Reading a minibinder's interface with nucleoside diphosphate kinase

A phenylalanine stands on a helix at this site, with lysines and arginines in the surrounding helices and loops. It belongs to the target, nucleoside diphosphate kinase from Defluviitoga tunisiensis. All structures and binding outcomes here are computed, not measured.

Target sequence: MIENQFIMIKPNAIKRGLIGNIIEKYEKKGLKIIALKLIQMKASQARALYKEHENKDFYQSLIDFVLSGPVIVMIVQGPNAVQAVRTLNGATNPLEADGGSIRGQLGLTITKNIVHASDSVENAKKEWKIFFDDQEIINYTLPYENEL

Starting binder, 87 residues: MARFRTPEDRRAAERFARRLAALERRARRTGDAEDAGRRLARILREMKRHPAFAGETDKDFEDMAMAFLQAVKMLDQYPEVKRLIAR

Predicted structure:
């Protein structure tokens, strides 16, 4: 059950300097980064990512939001990575999970509202193909990964 | 913007964060998008007036609204919330 999960750190998180805090959480959970880049999204990529909303009255505002600054796109790999990332991003009550940690310091931009993560293995692959070529996905081994 | 200048400002930000977390739970439990939008706008307007957020721009609050509504899947409320927080 080793999965690949697509993640996008949104422009508002980058504006607040949260890239390191967010990545640290994934690595501490035992997830391996296999693709990572800072990009300014192209309009075509934003339209592909949000195609299901193309007829909604908020659509252009959503496009404008993700184009408003750079994003981090990444793929992480690990056991049950799809659900593991979604749980880390905010399926749980942050006050019960975190008490007064970095999330409490971030105010409104608690990580659960500033990171996109795909909702299935199939959607993860569809979404990361918008942003990554196959050669940008790196196959490598970390110490102790087979002992976990 | 990501860091607070004083312990008092940090405590205020944490209180607002708890209110937003509670609103998120309420929004998911009830599915009432108009109620969530009104409550979100109220919280964001209160934040705009609070010294802890003096460095935040109108765009920052609009982005906060977008991110929140996207997370709870209530983006249809964004135009109204944007209008309300401009007041």
């Amino acid at each position: 059950m080793i999965e690949n999960q697509f993640i996008m750190i949104k422009p508002n998180a980058i504006k607040r300097g949260l890239i390191g805090n967010i990545i640290e959480k994934y690595e501490k959970k035992g997830l391996k980064i296999i693709a990572l880049k800072l990009i300014q999204m192209k309009a075509s990529q934003a339209r592909a990512l949000y195609k299901e909303h193309e007829n909604k009255d908020f659509y252009q505002s959503l496009i404008d939001f993700v184009l408003s600054g750079p994003v981090i796109v990444m793929i992480v790999q690990g056991p049950n990575a799809v659900q593991a990332v979604r749980t880390l991003n905010g399926a749980t009550n942050p006050l019960e999970a975190d008490g007064g940690s970095i999330r409490g310091q971030l105010g409104l931009t608690i990580t659960k509202n500033i990171v996109h993560a795909s909702d299935s293995v199939e959607n993860a692959k569809k979404e990361w193909k918008i942003f990554f070529d196959d050669q940008e996905i790196i196959n490598y081994t970390l110490p102790y990964e087979n002992e976990l | 913007m990501a860091r607070f200048r004083t312990p008092e400002d940090r405590r205020a930000a944490e209180r607002f964060a708890r209110r937003l977390a509670a609103l998120e739970r309420r929004a998911r439990r009830t599915g009432d998008a108009e109620d969530a939008g009104r409550r979100l706008a109220r919280i964001l307007r209160e934040m705009k007036r609070h010294p802890a957020f003096a460095g935040e721009t109108d765009k920052d609050f609009e982005d906060m609204a977008m991110a929140f509504l996207q997370a709870v899947k209530m983006l249809d409320q964004y135009p109204e919330v944007k209008r309300l927080i401009a007041r």

Each mutant is made from the best design so far and compared with it. Swapped residues are always the binder's, and the residues they touch are the target's.

If we make p.Glu24Asp and p.Ala67Asn, do we lose affinity? Glu24, on the first helix, forms a salt bridge with Lys112, and Ala67, on the third, grazes Asn12, Phe65 and Asn113. No, we gain predicted affinity, and both swaps are kept. The binder shifts, leaving Asp24 only brushing Thr92, Lys112 and Asn113. Asn67 hydrogen-bonds to Lys10 and Asn12 and rests against Phe65 and Asn113. Its amide plausibly suits these polar neighbours, though either swap could contribute.

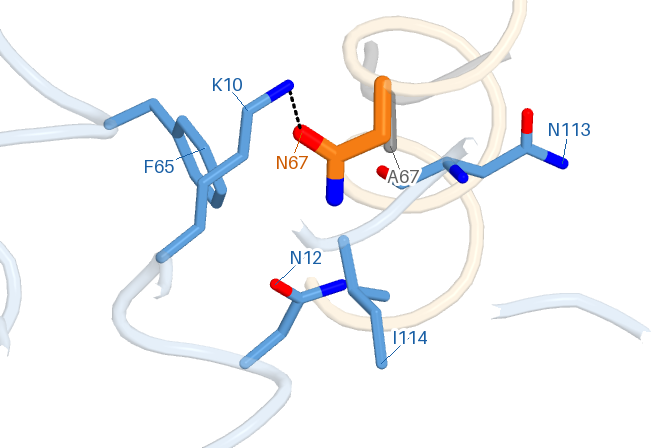
The p.Ala67Asn swap among target Lys10, Asn12, Phe65 and Asn113, with the old side chain gray, the new one orange and target residues blue. Here and below, any dashes link polar atoms that lie close in one sampled model; the text counts only contacts that most of the models share.

True or false: p.Asn67Met, which replaces the amide bonded to Lys10 and Asn12, strengthens binding. False; predicted binding weakens. Met67 lies against Asn12, Phe65 and Ile114, but the hydrogen bonds are gone. Nonpolar contact apparently cannot make up for them.

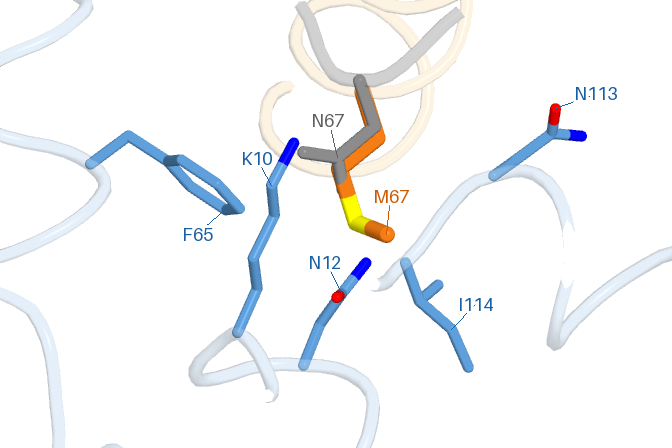
The p.Asn67Met swap with target Lys10, Asn12, Phe65 and Ile114.

What verdict describes the effect of p.Met64Ile with p.Asn67Met? Met64, also on the third helix, grazes Arg16, while Asn67 bonds to Lys10 and Asn12. Decline, the model says. Ile64 finds no lasting partner, and Met67 meets Asn12, Phe65, Asn113 and Ile114. Losing the amide may be explanation enough.

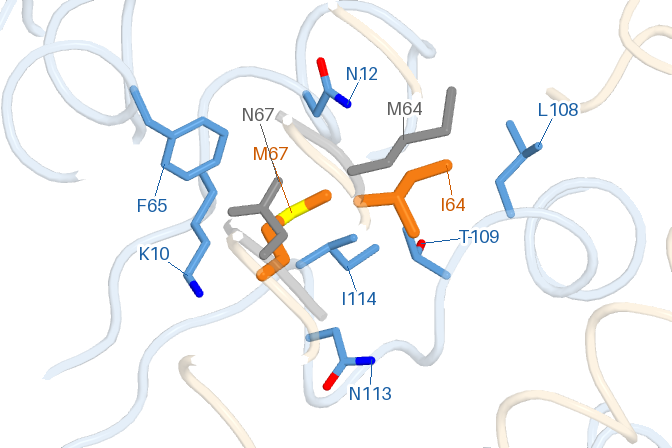
The p.Met64Ile and p.Asn67Met swaps with target Lys10, Asn12, Phe65 and Asn113.

Is binding impaired by p.Glu56Gln and p.Asp76Met? Glu56, in a loop, now only brushes Arg16, and Asp76, on the fourth helix, forms a salt bridge with Lys56. No, predicted binding is roughly preserved, though neither swap is kept. Gln56 has no steady contact, and Met76 skims Asp57 and Phe58. The bridge to Lys56 seems dispensable here.

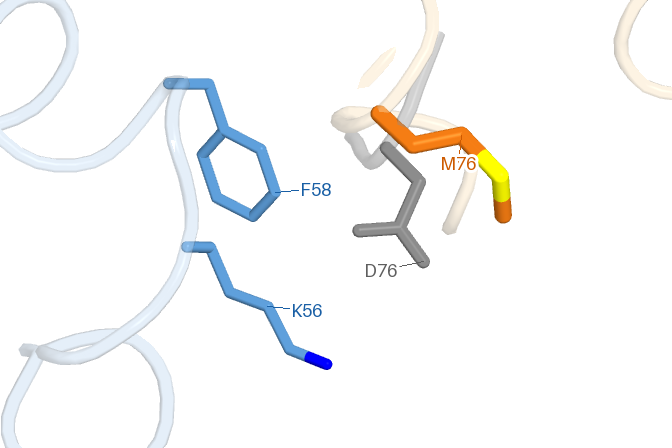
The p.Asp76Met swap with target Lys56 and Phe58.

Do we lose affinity with p.Asp24Phe and p.Lys59Pro? Asp24 lightly touches Thr92, Lys112 and Asn113, and Lys59, on the third helix, grazes Phe65 and Ser68. Yes, predicted affinity falls sharply. No reliable bound arrangement emerges, so there are no contacts to inspect. Proline may disturb the helix, or the aromatic ring may fit poorly among polar groups.

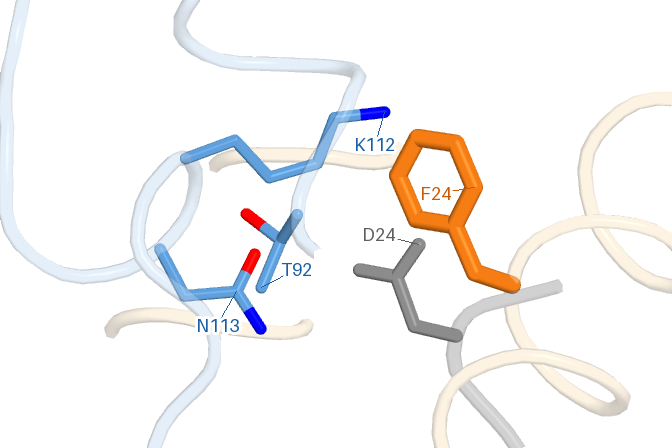
The p.Asp24Phe swap with target Thr92, Lys112 and Asn113.

True or false: p.Arg25Trp with p.Leu75Gln strengthens binding. Arg25, on the first helix, brushes Thr92, and Leu75, on the fourth, rests on Phe58. False; computed binding is far weaker, and the binder's placement becomes uncertain. Glutamine is probably a poor substitute for leucine against an aromatic ring, but the bulky tryptophan could also be responsible.

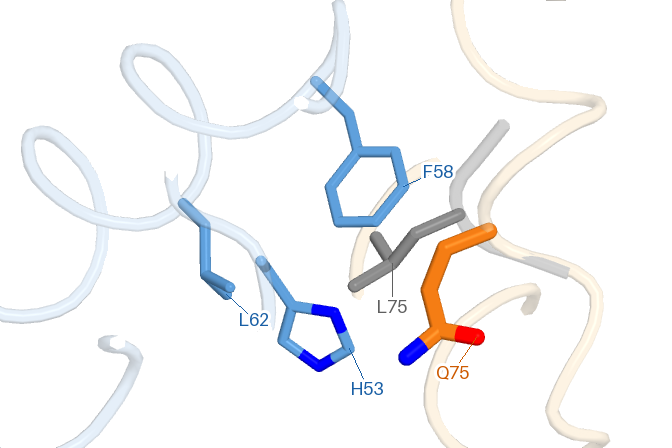
The p.Leu75Gln swap with target His53, Phe58 and Leu62.

What follows from p.Glu56Trp and p.Gln70Asn? Glu56 grazes Arg16, and Gln70, on the third helix, hydrogen-bonds to Lys10. Decline, by prediction. Trp56 settles on Leu106 and the binder's Met1 gains contact with Arg16, but Asn70 only skims Lys10 and Leu62. One carbon shorter than glutamine, asparagine may lack the reach for that bond.

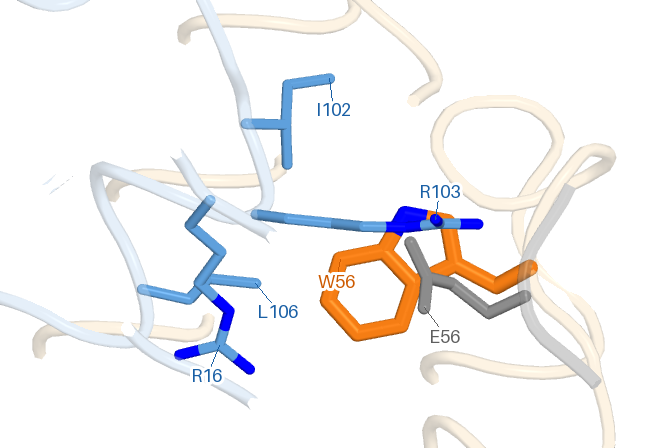
The p.Glu56Trp swap with target Arg16, Ile102, Arg103 and Leu106.

Is binding impaired by p.Glu56Phe and p.Met66Phe? Glu56 sits lightly against Arg16, while Met66, on the third helix, nestles against Ser61, Leu62 and Phe65. Yes, severely in the prediction, which cannot settle on a complex. A rigid ring may not fit where flexible methionine does, though the loop swap shares the suspicion.

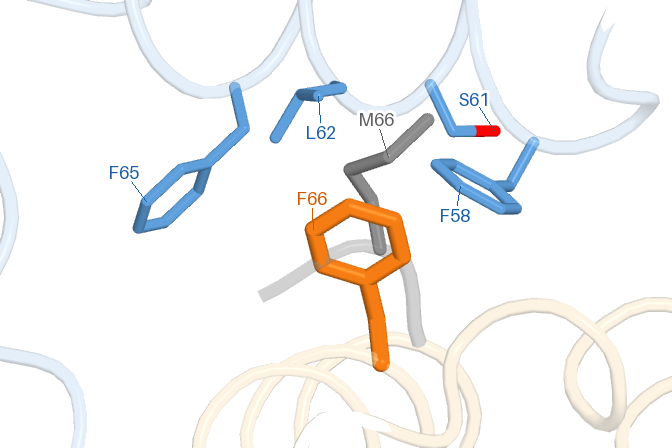
The p.Met66Phe swap with target Phe58, Ser61, Leu62 and Phe65.

If we make p.Asp60Gln and p.Asn67Met, do we lose affinity? Asp60, on the third helix, forms a salt bridge with Lys15, and Asn67 bonds to Lys10 and Asn12. Yes, modelled affinity falls. Gln60 holds no steady contact, and Met67 again trades hydrogen bonds for contact with Asn12, Phe65 and Ile114. Since Met67 hurts on its own, the salt bridge's worth stays unclear.

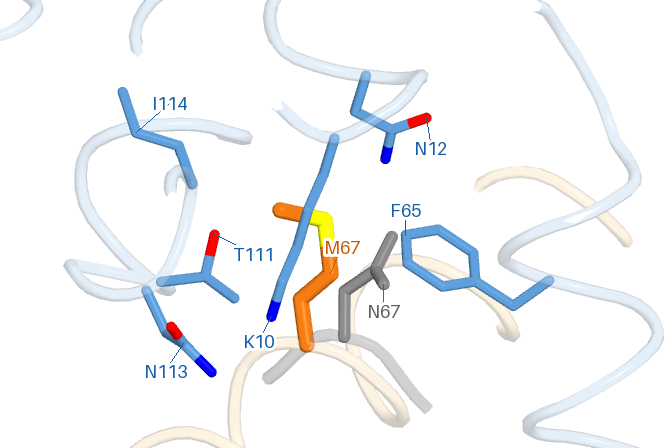
The p.Asn67Met swap with target Lys10, Asn12, Phe65 and Ile114.

True or false: p.Pro79Leu strengthens binding. Pro79, on the fourth helix, makes glancing contact with Asp57 and Phe58. True, predicted binding improves, and this mutant becomes the best design so far. Leu79 sits firmly against Asp57. Its longer side chain may close a gap, and removing proline may also steady the helix.

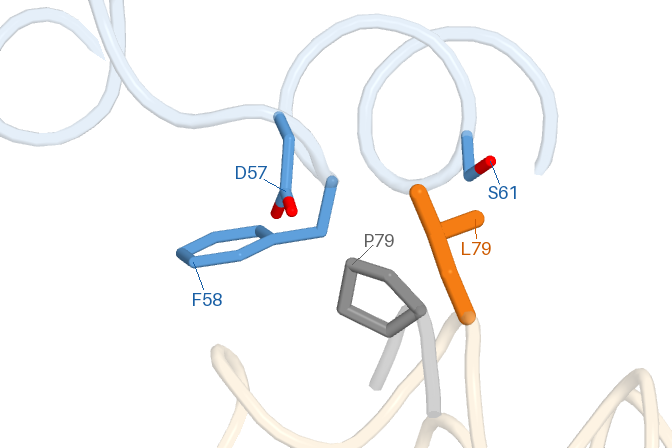
The p.Pro79Leu swap with target Asp57, Phe58 and Ser61.

Which word sums up p.Arg10Tyr with p.Tyr78Arg? The binder's Arg10 forms a salt bridge with Asp98, and its Tyr78, on the fourth helix, lies against Phe58 and Ser61. Decline, and a steep one in the model, which finds no convincing way to dock the binder. Removing a charge pair or an aromatic partner for Phe58 could each account for it.

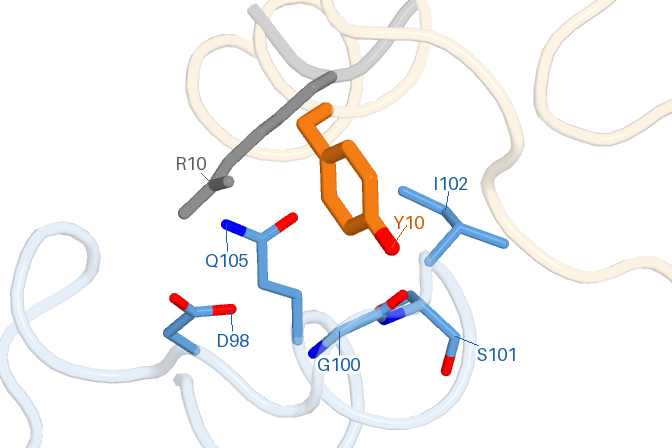
The p.Arg10Tyr swap, laid onto the earlier design's pose, with target Asp98, Ile102 and Gln105.

Is binding impaired by p.Phe4Trp and p.Glu14Asn? Phe4, in the opening loop, contacts Gly100, Ser101, Ile102 and Gln105, and Glu14, on the first helix, hydrogen-bonds to Gln105. No, computed binding is about the same, and the swaps are left behind. Trp4 lies on Ile102 and Leu106, while Asn14 has no lasting partner. These contacts may matter little, or the changes may cancel.

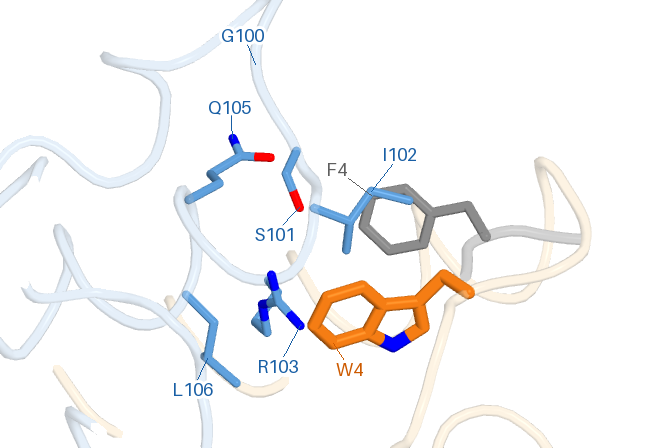
The p.Phe4Trp swap with target Gly100, Ser101, Ile102, Gln105 and Leu106.

Do p.Asn67Phe and p.Leu75Tyr cost us affinity? Asn67 now bonds to Asn12 and touches Phe65 and Asn113, and Leu75 leans on Phe58. Yes, predicted affinity drops greatly, with no trustworthy complex to examine. Phenylalanine cannot replace the amide's hydrogen bonding, and either ring might crowd the interface.

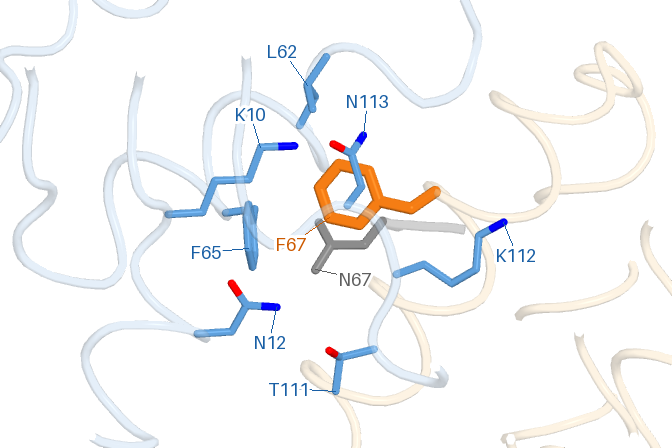
The p.Asn67Phe swap with target Lys10, Asn12, Phe65 and Asn113.

True or false: p.Phe53Met with p.Leu75Ile strengthens binding. Phe53, in a loop, contacts Ile102, and Leu75 contacts Phe58. False; binding is expected to weaken. Met53 meets Leu106 instead, and Ile75 still touches Phe58. The binder's Leu20 gains Ile110, while its Asp76 turns from Lys56 and Asp57 to Phe58. Isoleucine's branching may sit less well here, but these contacts single out no cause.

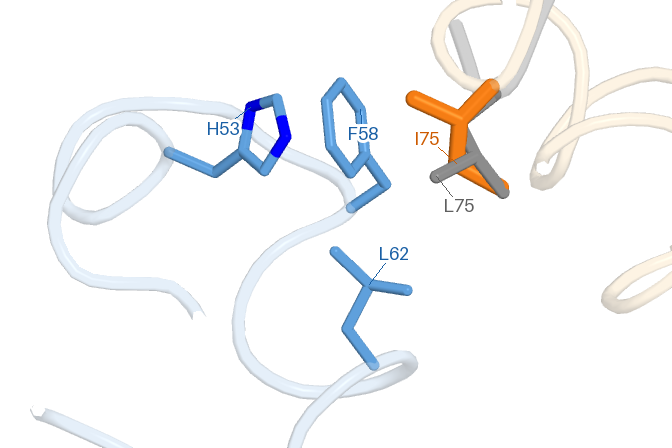
The p.Leu75Ile swap with target His53, Phe58 and Leu62.

What is the consequence of p.Phe4Tyr and p.Arg28Gln? Phe4 lies along Gly100, Ser101, Ile102 and Gln105, and Arg28, on the first helix, sits near the similarly charged Lys112. Improvement, as computed, and both swaps go forward. Tyr4 has no steady contact, and Gln28 just brushes Lys112. The binder's Ala21 gains Ile110, and its Asn67 leaves Phe65. Relief of charge repulsion is a plausible reason, though neither swap is tested alone.

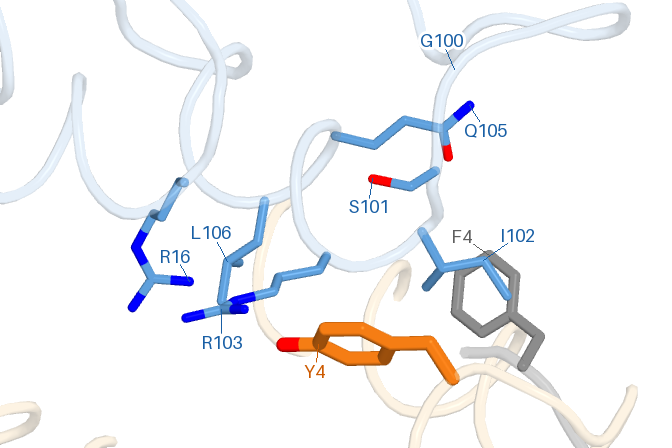
The p.Phe4Tyr swap with target Gly100, Ser101, Ile102 and Gln105.

Is binding impaired by p.Leu75Tyr alone, replacing the leucine that rests on Phe58? Yes, predicted binding is heavily impaired. Tyr75 reaches His53, Phe58 and Leu62, and the binder's Asn67 and Gln70 gain Phe65 and Leu62, respectively. However, its Asp76 loses the bridge to Lys56 and its Tyr78 comes off Phe58. The larger ring seems to dislodge its neighbours, and it could explain the earlier result with p.Asn67Phe by itself.

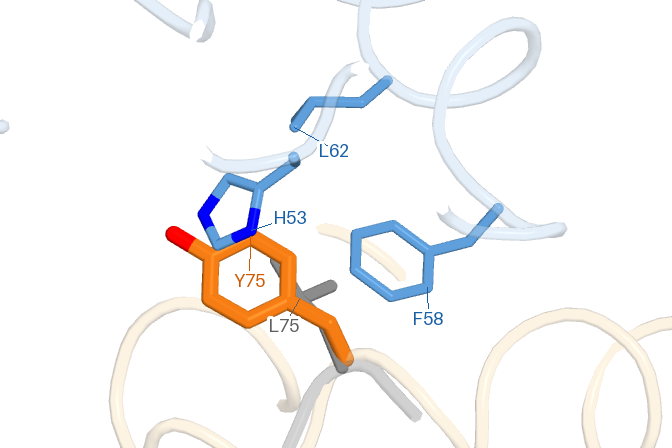
The p.Leu75Tyr swap with target His53, Phe58 and Leu62.

If we make p.Arg18Lys and p.Asp24Glu, do we lose affinity? Arg18, on the first helix, has no steady partner, while Asp24 now touches Ile110 and forms a salt bridge with Lys112. Yes, computed affinity falls. Lys18 is also unengaged. Glu24 keeps the bridge and bonds to Asn113, and the binder's Asn67 regains Lys10 and Phe65. Yet binder residues 21 and 24 leave Ile110, and its Ala71 leaves Lys112. The longer acid may hold the surfaces apart, though Lys18 cannot be cleared.

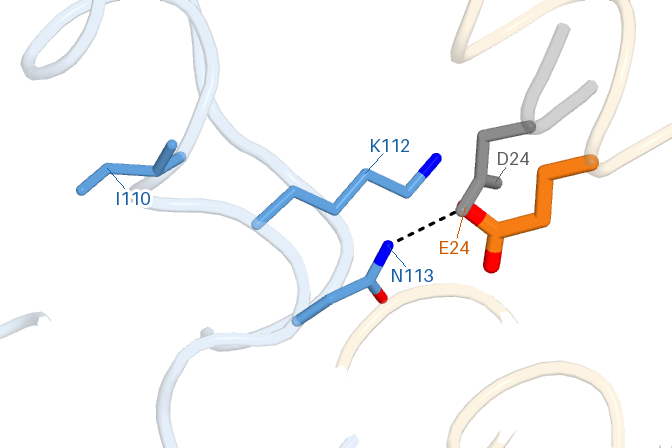
The p.Asp24Glu swap with target Ile110, Lys112 and Asn113.

True or false: p.Ala17Leu with p.Arg25Leu strengthens binding. Ala17, on the first helix, sits against Thr109, and Arg25 grazes Thr92. False; predicted binding is essentially unchanged, and neither swap is adopted. The binder shifts, Leu17 meets Pro94 and Leu108, and Leu25 has no lasting contact. The binder's Lys73 also moves away from the positive Arg86. The extra bulk seems to be accommodated without net benefit.

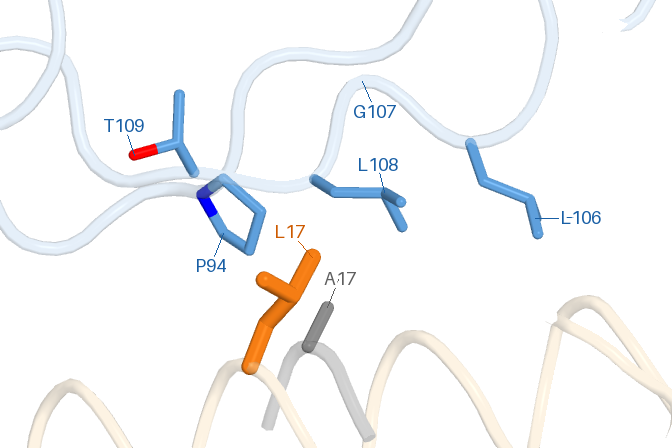
The p.Ala17Leu swap with target Pro94, Leu108 and Thr109.

The best design overall carries p.Phe4Tyr, p.Glu24Asp, p.Arg28Gln, p.Ala67Asn and p.Pro79Leu. It is predicted to bind far better than the starting design, with a confidently modelled interface.

Final binder: MARYRTPEDRRAAERFARRLAALDRRAQRTGDAEDAGRRLARILREMKRHPAFAGETDKDFEDMAMNFLQAVKMLDQYLEVKRLIAR

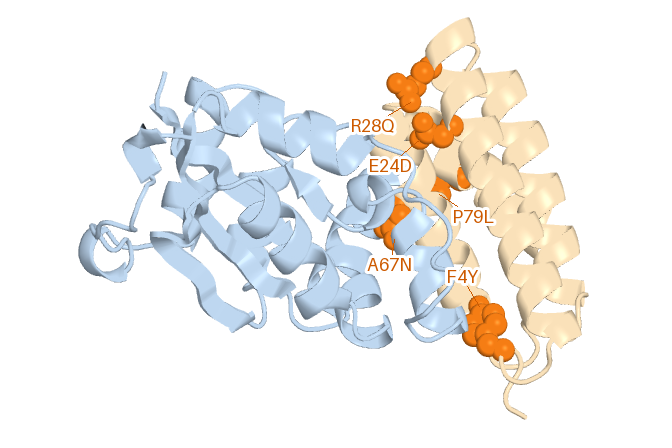
The whole final complex, with the target pale blue, the binder pale orange and side chains that differ from the start as orange spheres.

For this target, the predictions favor a binder whose third and fourth helices combine polar bonds with snug packing. The clearest preferences, from single swaps, are asparagine over methionine at binder position 67, facing target Asn12 and Lys10; leucine over tyrosine at 75, on target Phe58; and leucine over proline at 79, against target Asp57.

Paired swaps give weaker support for flexible Met66 against target Leu62 and Phe65, aromatic Tyr78 on target Phe58, and Gln70, long enough to reach target Lys10. Near target Lys112, the predictions lean toward a short acid at binder position 24 and a neutral residue at 28. The binder's Asp60 and Asp76 pair with target lysines, though neither is shown to be essential. What the predictions discourage is trading the amides at 67 and 70 for nonpolar or shorter side chains, or forcing rings into 66 and 75, even when doing so adds contacts.